Biochemist: The target is subunit F of NADH-quinone oxidoreductase from the Terrabacteria group, possibly just one domain of it, and the design is a 94-residue minibinder.

Target: MDINVCIGSACHLKGSYDVIKEFQKLLKEYNLEDKITLKGAFCLNHCVEAVSTKIDNEKVISMTPEKVKPLLEEIAKEHKWNI

Starting binder: SFKENFEELKSHPDRPASELILDYVNMVWAIKQGLIEGPEMTKEELKEFAKLVKKNMPGEVTAERIKEEFERENLKVEEEVLEEVMERIIEALQ

Backbone model:
Amino acid sequence: MDINVCIGSACHLKGSYDVIKEFQKLLKEYNLEDKITLKGAFCLNHCVEAVSTKIDNEKVISMTPEKVKPLLEEIAKEHKWNI
Amino acid sequence: SFKENFEELKSHPDRPASELILDYVNMVWAIKQGLIEGPEMTKEELKEFAKLVKKNMPGEVTAERIKEEFERENLKVEEEVLEEVMERIIEALQ
Repeated sequence: MDINVCIGSACHLKGSYDVIKEFQKLLKEYNLEDKITLKGAFCLNHCVEAVSTKIDNEKVISMTPEKVKPLLEEIAKEHKWNI
Repeated sequence: SFKENFEELKSHPDRPASELILDYVNMVWAIKQGLIEGPEMTKEELKEFAKLVKKNMPGEVTAERIKEEFERENLKVEEEVLEEVMERIIEALQ
């Protein structure tokens, strides 16, 4: 599974570094590094309010550092991964 | 990949130099984080990018000018990465 976080200038100003750092922290804490690949990309849609993020080929979503934990918990629940 | 992101960066060439440089900083940072796979720019691609930066920053391109723009715009980056990027750009303009 791939999670792409926007690293463009606009998303940088909206806190993309903090979103990525939170993903990296929780992927390690939850032992998900072998199941989820975190990537950076420019070509994500800028229509979202916060940091543009894409899970596999799904629609672009708005991310903040606070939303990372519940997102990963929901993904793990859907895939029945122990975290 | 780096190449795909670099092509996207070049598709929007008429931007402030600080925005172009920040995009490159973020790509180099992303490689160091394992978020983007290489290879990075060739020497020829780096010269092309550096000319694009100079076009959008009239006058001499120096580390001091780039740092002043980043400070003025409150652009918070990993300092080591910014220094590396500035060195590459300035060398490519020789």

Where is the site?

Structural biologist: It spans the target's helical residues S9, H12, L13, Y17, I20, K21 and Q24, strand residues L38, K39 and G40, and loop residues I7, G8 and F42. All the structures and outcomes here are computed predictions of that interface, not measurements. Each variant is compared with the baseline, the best design so far.

Biochemist: Take Q33E, in the binder's second helix. What happens?

Structural biologist: Q33 hydrogen-bonds to the target's Q24. The mutation is predicted to diminish binding. Glutamate keeps that bond and adds a salt bridge to the target's K21, but the binder's N26 loses hold of the target's Y17, which may outweigh the gains here and elsewhere.

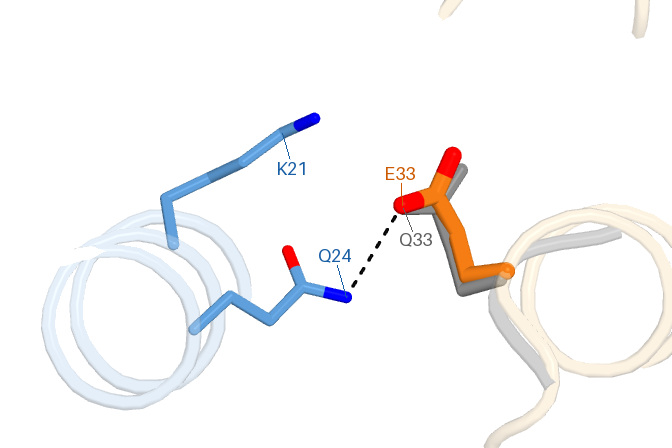
Q33E beside the target's K21 and Q24, with the old side chain gray, the new one orange and target residues blue. These views use one predicted model apiece and draw its polar contacts as dashes; the discussion ignores those that don't recur across predictions.

Biochemist: What about I36F+L75I?

Structural biologist: Both are in binder loops, where I36 rests on the target's G40 and L75 grazes its L13. Predicted binding is about unchanged, so the baseline stays. F36 reaches the target's F42 as well, while the binder's E8 and L9 slip off that ring, perhaps an even trade.

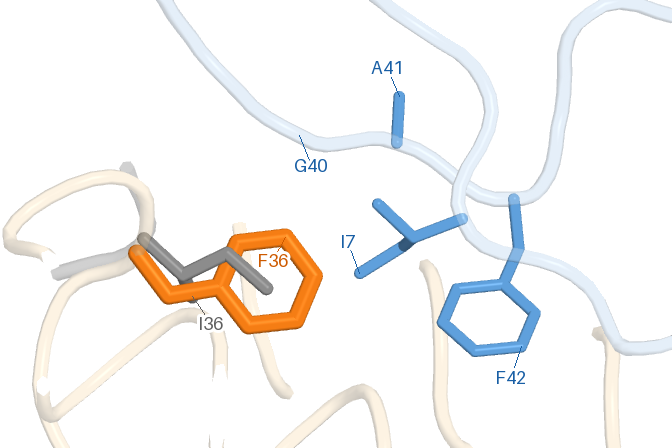
I36F with the target's I7, G40, A41 and F42.

Biochemist: And A30W, in the second helix?

Structural biologist: A30 only brushes the target's I7. With tryptophan, the design is far less likely to bind, by the model. W30 packs against I7, but the binder's N26 loses its hydrogen bonds to the I7 backbone and the target's Y17. The ring probably needs more room than there is.

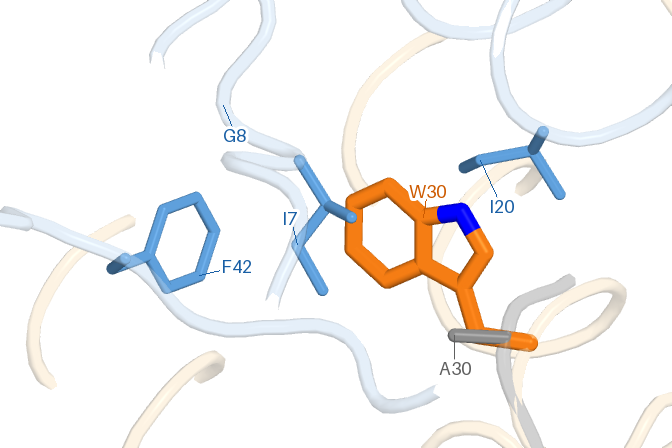
A30W among the target's I7, G8, I20 and F42.

Biochemist: How does D23V+L35S fare?

Structural biologist: D23, in the second helix, hydrogen-bonds to the target's S9 and lies against its F42. Loop residue L35 packs against the target's I20, L38 and K39 and makes a backbone hydrogen bond with G40. The pair is predicted to diminish binding sharply, and no reliable bound arrangement emerges. Either mutation could be responsible.

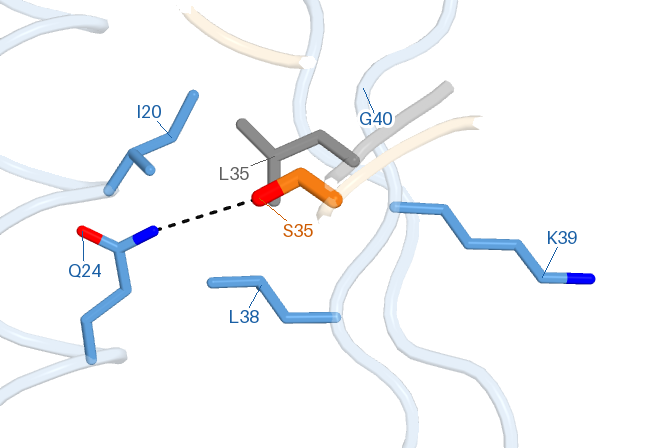
L35S near the target's I20, L38, K39 and G40.

Biochemist: What does L22V do?

Structural biologist: L22, also in the second helix, leans on the target's S9 and H12. Valine makes the design less likely to bind, by the model. It still touches both, but the binder's N26 comes away from the target's Y17. The shorter, branched side chain may seat the helix differently.

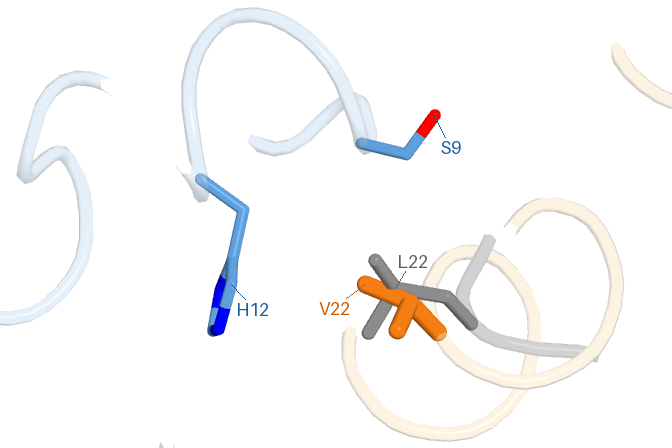
L22V beside the target's S9 and H12.

Biochemist: And L35Q by itself?

Structural biologist: That replaces the leucine lying against the target's I20, L38 and K39. It is predicted to diminish binding greatly, and the model cannot place the binder with confidence. Glutamine is similar in size but polar, which suggests this patch needs a hydrophobic partner.

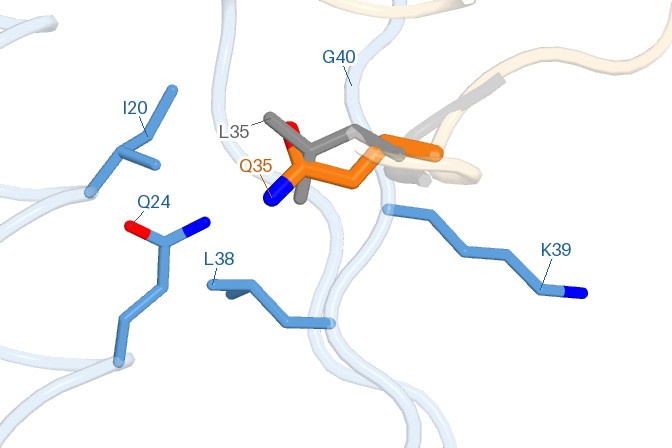
L35Q with the target's I20, L38, K39 and G40.

Biochemist: What comes of D23G?

Structural biologist: D23 supplies hydrogen bonds to the target's S9 and packing against F42. By the model, this variant is less likely to bind. Glycine hardly meets either residue. Losing the bonds to S9 may be the cost, and glycine also tends to loosen a helix.

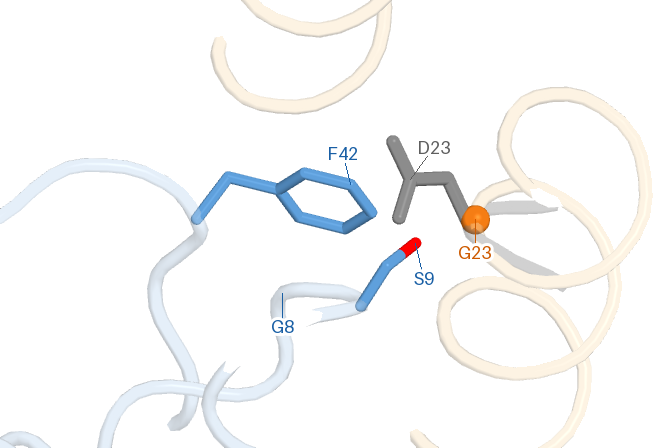
D23G near the target's G8, S9 and F42.

Biochemist: How about L22A?

Structural biologist: Here the leucine covering the target's S9 and H12 is cut back to a methyl group, which is predicted to diminish binding. Alanine just skims S9 and misses H12. Together with valine, it suggests that leucine's reach matters.

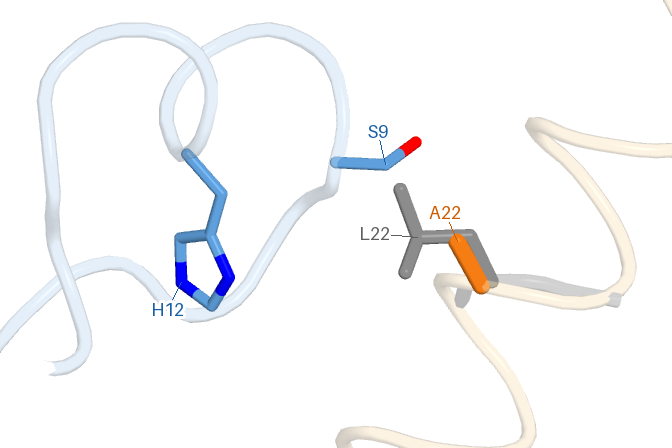
L22A with the target's S9 and H12.

Biochemist: And G34N, in the loop after the second helix?

Structural biologist: G34 makes only glancing contact with the target's L38. The variant is less likely to bind, by the model. Asparagine touches L38 just as lightly, so the contacts don't explain it. Glycine may simply suit the bend of this loop.

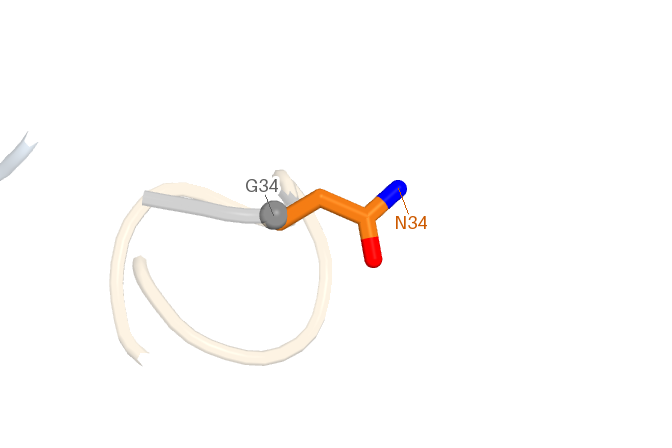
G34N, with no target residue close enough to be drawn.

Biochemist: What happens with L22I+L35Y?

Structural biologist: L22 sits on the target's S9 and H12, and L35 on its I20, L38 and K39. Changing both is predicted to diminish binding severely, leaving no dependable pose. Tyrosine may be too bulky, or isoleucine the wrong shape, but their effects can't be separated.

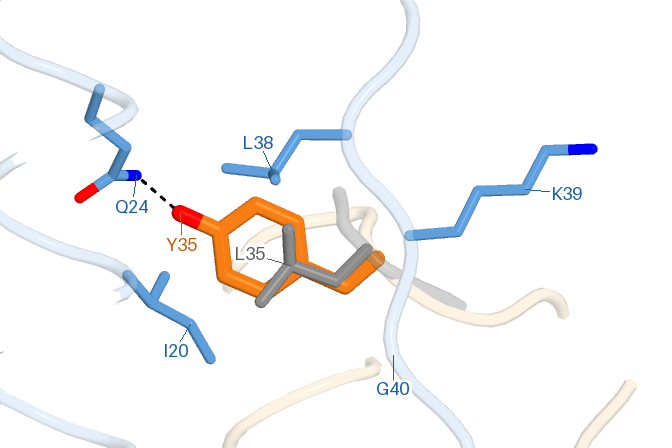
L35Y near the target's I20, L38, K39 and G40.

Biochemist: And D23S+L35I?

Structural biologist: D23 is the partner of the target's S9 and F42, and L35 covers the patch around its I20 and L38. This pair is predicted to boost binding and becomes the baseline. S23 still hydrogen-bonds to S9. I35 keeps leucine's contacts and adds packing against the target's G40, although the binder's first helix loses some contact with F42. A snugger hydrophobic fit is plausible, but neither mutation can take the credit alone.

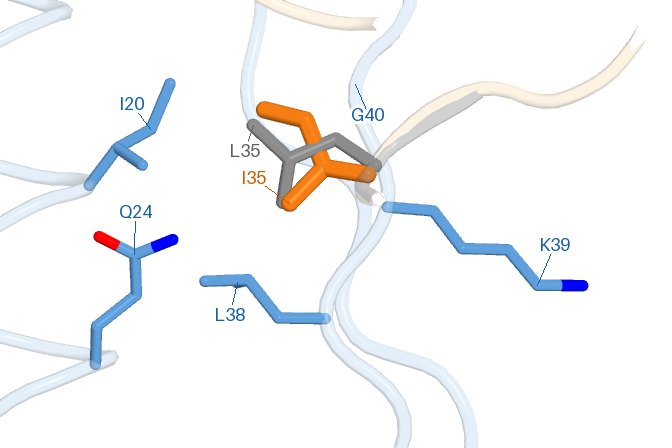
L35I with the target's I20, L38, K39 and G40.

Biochemist: From there, what does I35T do?

Structural biologist: I35 packs against the target's I20, L38, K39 and G40. Threonine leaves the design far less likely to bind, by the model. The backbone hydrogen bond survives, but packing on I20 and G40 goes. Threonine is branched like isoleucine, yet smaller and polar, so hydrophobic bulk seems to be what is missing.

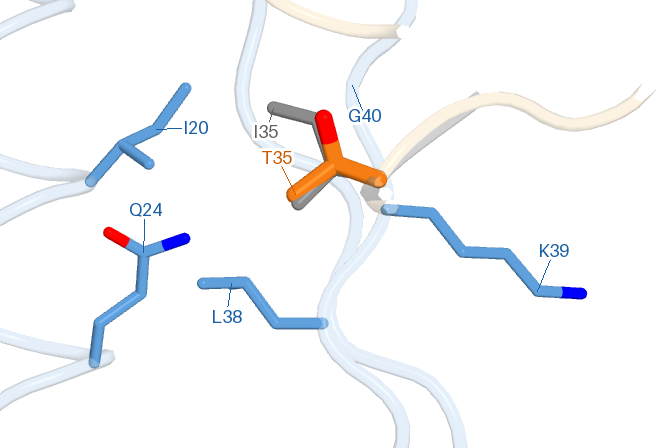
I35T beside the target's I20, L38, K39 and G40.

Biochemist: What about W29E, in the second helix?

Structural biologist: W29 lies across the target's Y17 and I20. A large drop in binding is predicted, with no convincing docked structure. A charged carboxylate is probably a poor substitute for a broad ring over these aromatic and aliphatic side chains.

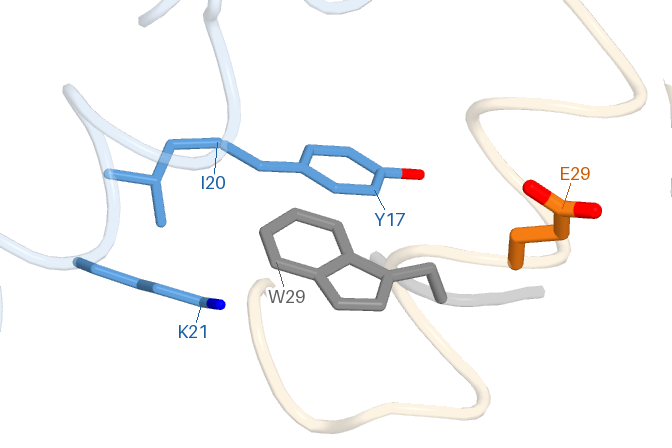
W29E near the target's Y17, I20 and K21.

Biochemist: And N5H, in the first helix?

Structural biologist: In this baseline, N5 just packs against the target's F42. Histidine is predicted to boost binding, so it is carried forward. The contact partner stays the same, but an imidazole ring may fit against phenylalanine better than an amide does.

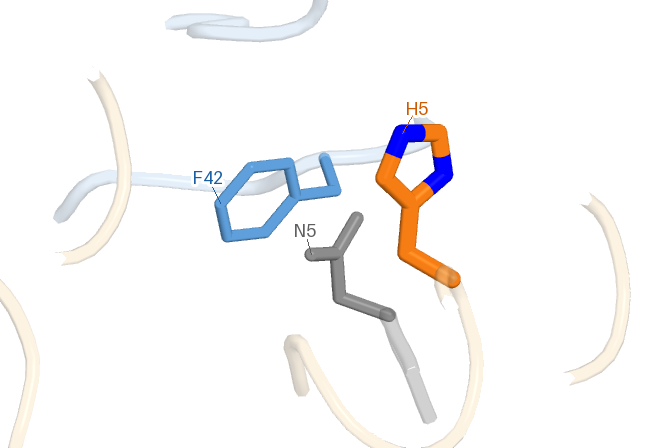
N5H beside the target's F42.

Biochemist: How does I36L turn out?

Structural biologist: I36 rests against the target's G40. With leucine, the design is more likely to bind, by the model, and this becomes the baseline. L36 only grazes G40 and the target's F42, so the contacts offer no clear explanation. Leucine might sit more comfortably in the binder's own loop.

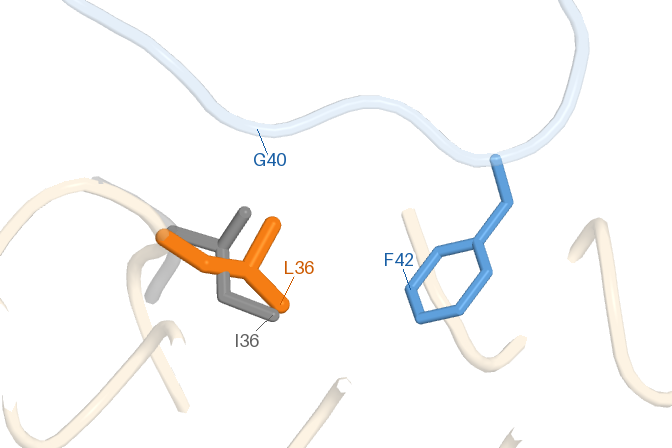
I36L with the target's G40 and F42.

Biochemist: What of F2A?

Structural biologist: F2, in the first helix, packs against the target's F42 in this baseline. The mutation is predicted to diminish binding greatly. Alanine has no lasting contact with the target, and although the binder's L36 now packs on F42, that apparently can't replace the meeting of aromatic rings.

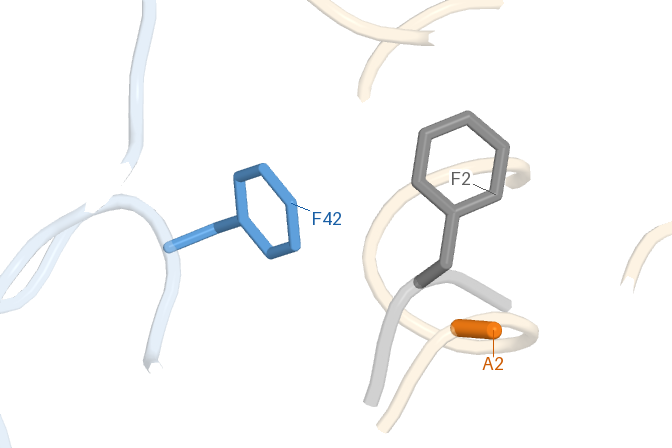
F2A near the target's F42.

Biochemist: And A30I?

Structural biologist: A30 still sits lightly against the target's I7. By the model, isoleucine makes the design much less likely to bind. It packs on the target's I7 and I20, but the binder's I35 loses I20 and its backbone bond to G40, and the binder's E19 loses its bond to S9. As with tryptophan, extra bulk seems to displace more valuable contacts.

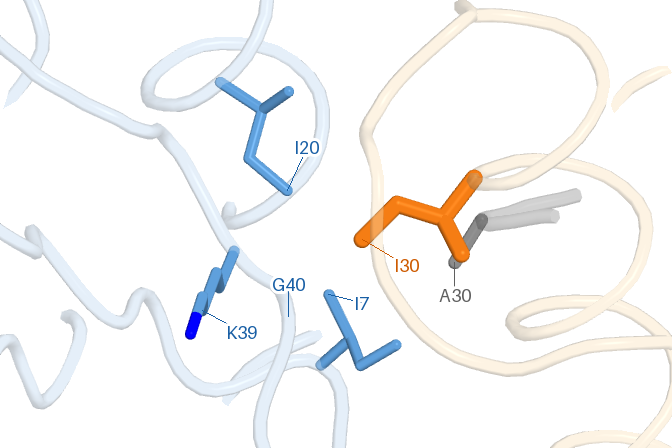
A30I among the target's I7, I20, K39 and G40.

Biochemist: What does S1F do, at the binder's N-terminus?

Structural biologist: S1 is only just in touch with the target's F42. Phenylalanine here is predicted to diminish binding steeply. The new ring finds no stable partner on the target, and the contacts don't account for so large a loss.

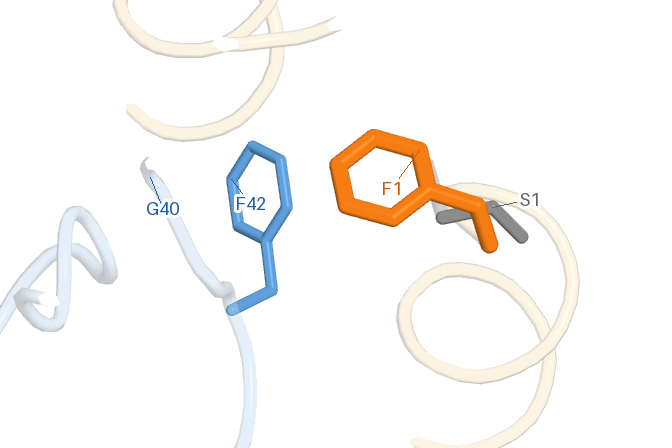
S1F with the target's G40 and F42.

Biochemist: And H5E?

Structural biologist: H5 packs against the target's F42. The variant is far less likely to bind, by the model. Glutamate still touches F42, but the backbone hydrogen bond between the binder's E19 and the target's S9 disappears. A negative charge probably suits this aromatic surface less well than either histidine or asparagine.

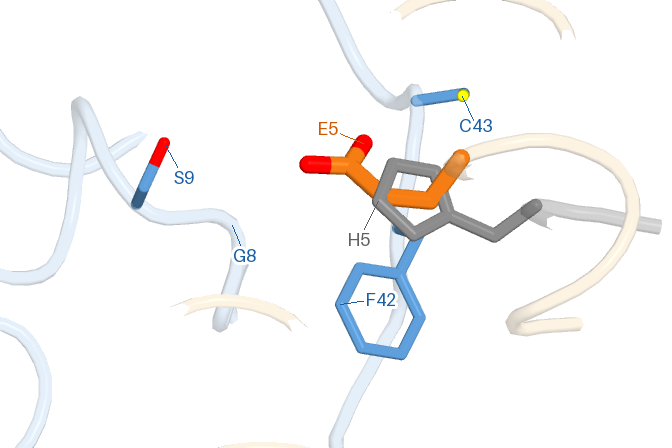
H5E near the target's G8, S9, F42 and C43.

Biochemist: Which design comes out best overall?

Structural biologist: The one carrying N5H+D23S+L35I+I36L. By the model, it is far more likely to bind than the starting design, and its interface is predicted with confidence.

Final binder: SFKEHFEELKSHPDRPASELILSYVNMVWAIKQGILEGPEMTKEELKEFAKLVKKNMPGEVTAERIKEEFERENLKVEEEVLEEVMERIIEALQ

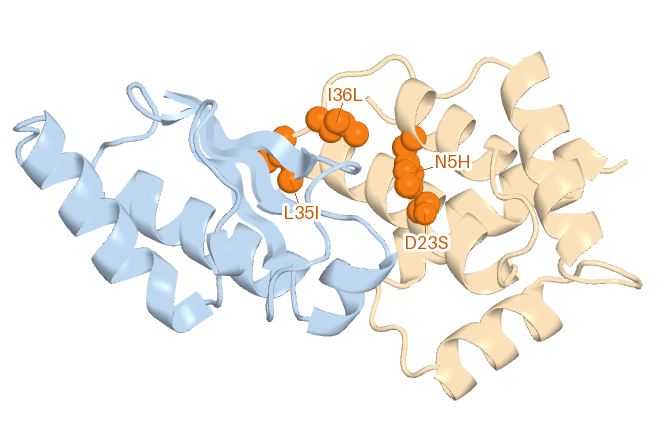
The whole final complex, with the target pale blue, the binder pale orange and the side chains that differ from the start as orange spheres.

Biochemist: So what does this target want from a binder?

Structural biologist: The predictions favor hydrophobic side chains of well-matched size. Binder position 35 does best with an aliphatic residue, isoleucine in the final design, covering the target's I20, L38 and K39 while its backbone bonds to G40. Tryptophan at 29 covers the target's Y17 and I20, and leucine at 22 reaches its S9 and H12. Around the target's F42, rings are favored, with phenylalanine at 2 and histidine at 5, alongside the binder's M27.

Polar contacts accompany that packing. The binder's N26 hydrogen-bonds to the target's H12, Y17 and I7 backbone, and several variants that disturb it fare worse. Serine at 23 is favored, though only seen together with I35, and leucine is preferred to isoleucine at 36.

The predictions argue against polar residues at 35, glutamate at 5, 29 or 33, smaller side chains at 2 or 22, glycine at 23, asparagine in place of G34, and bulk at 1 or 30. An added contact, even a salt bridge, may not pay if it unseats those already there.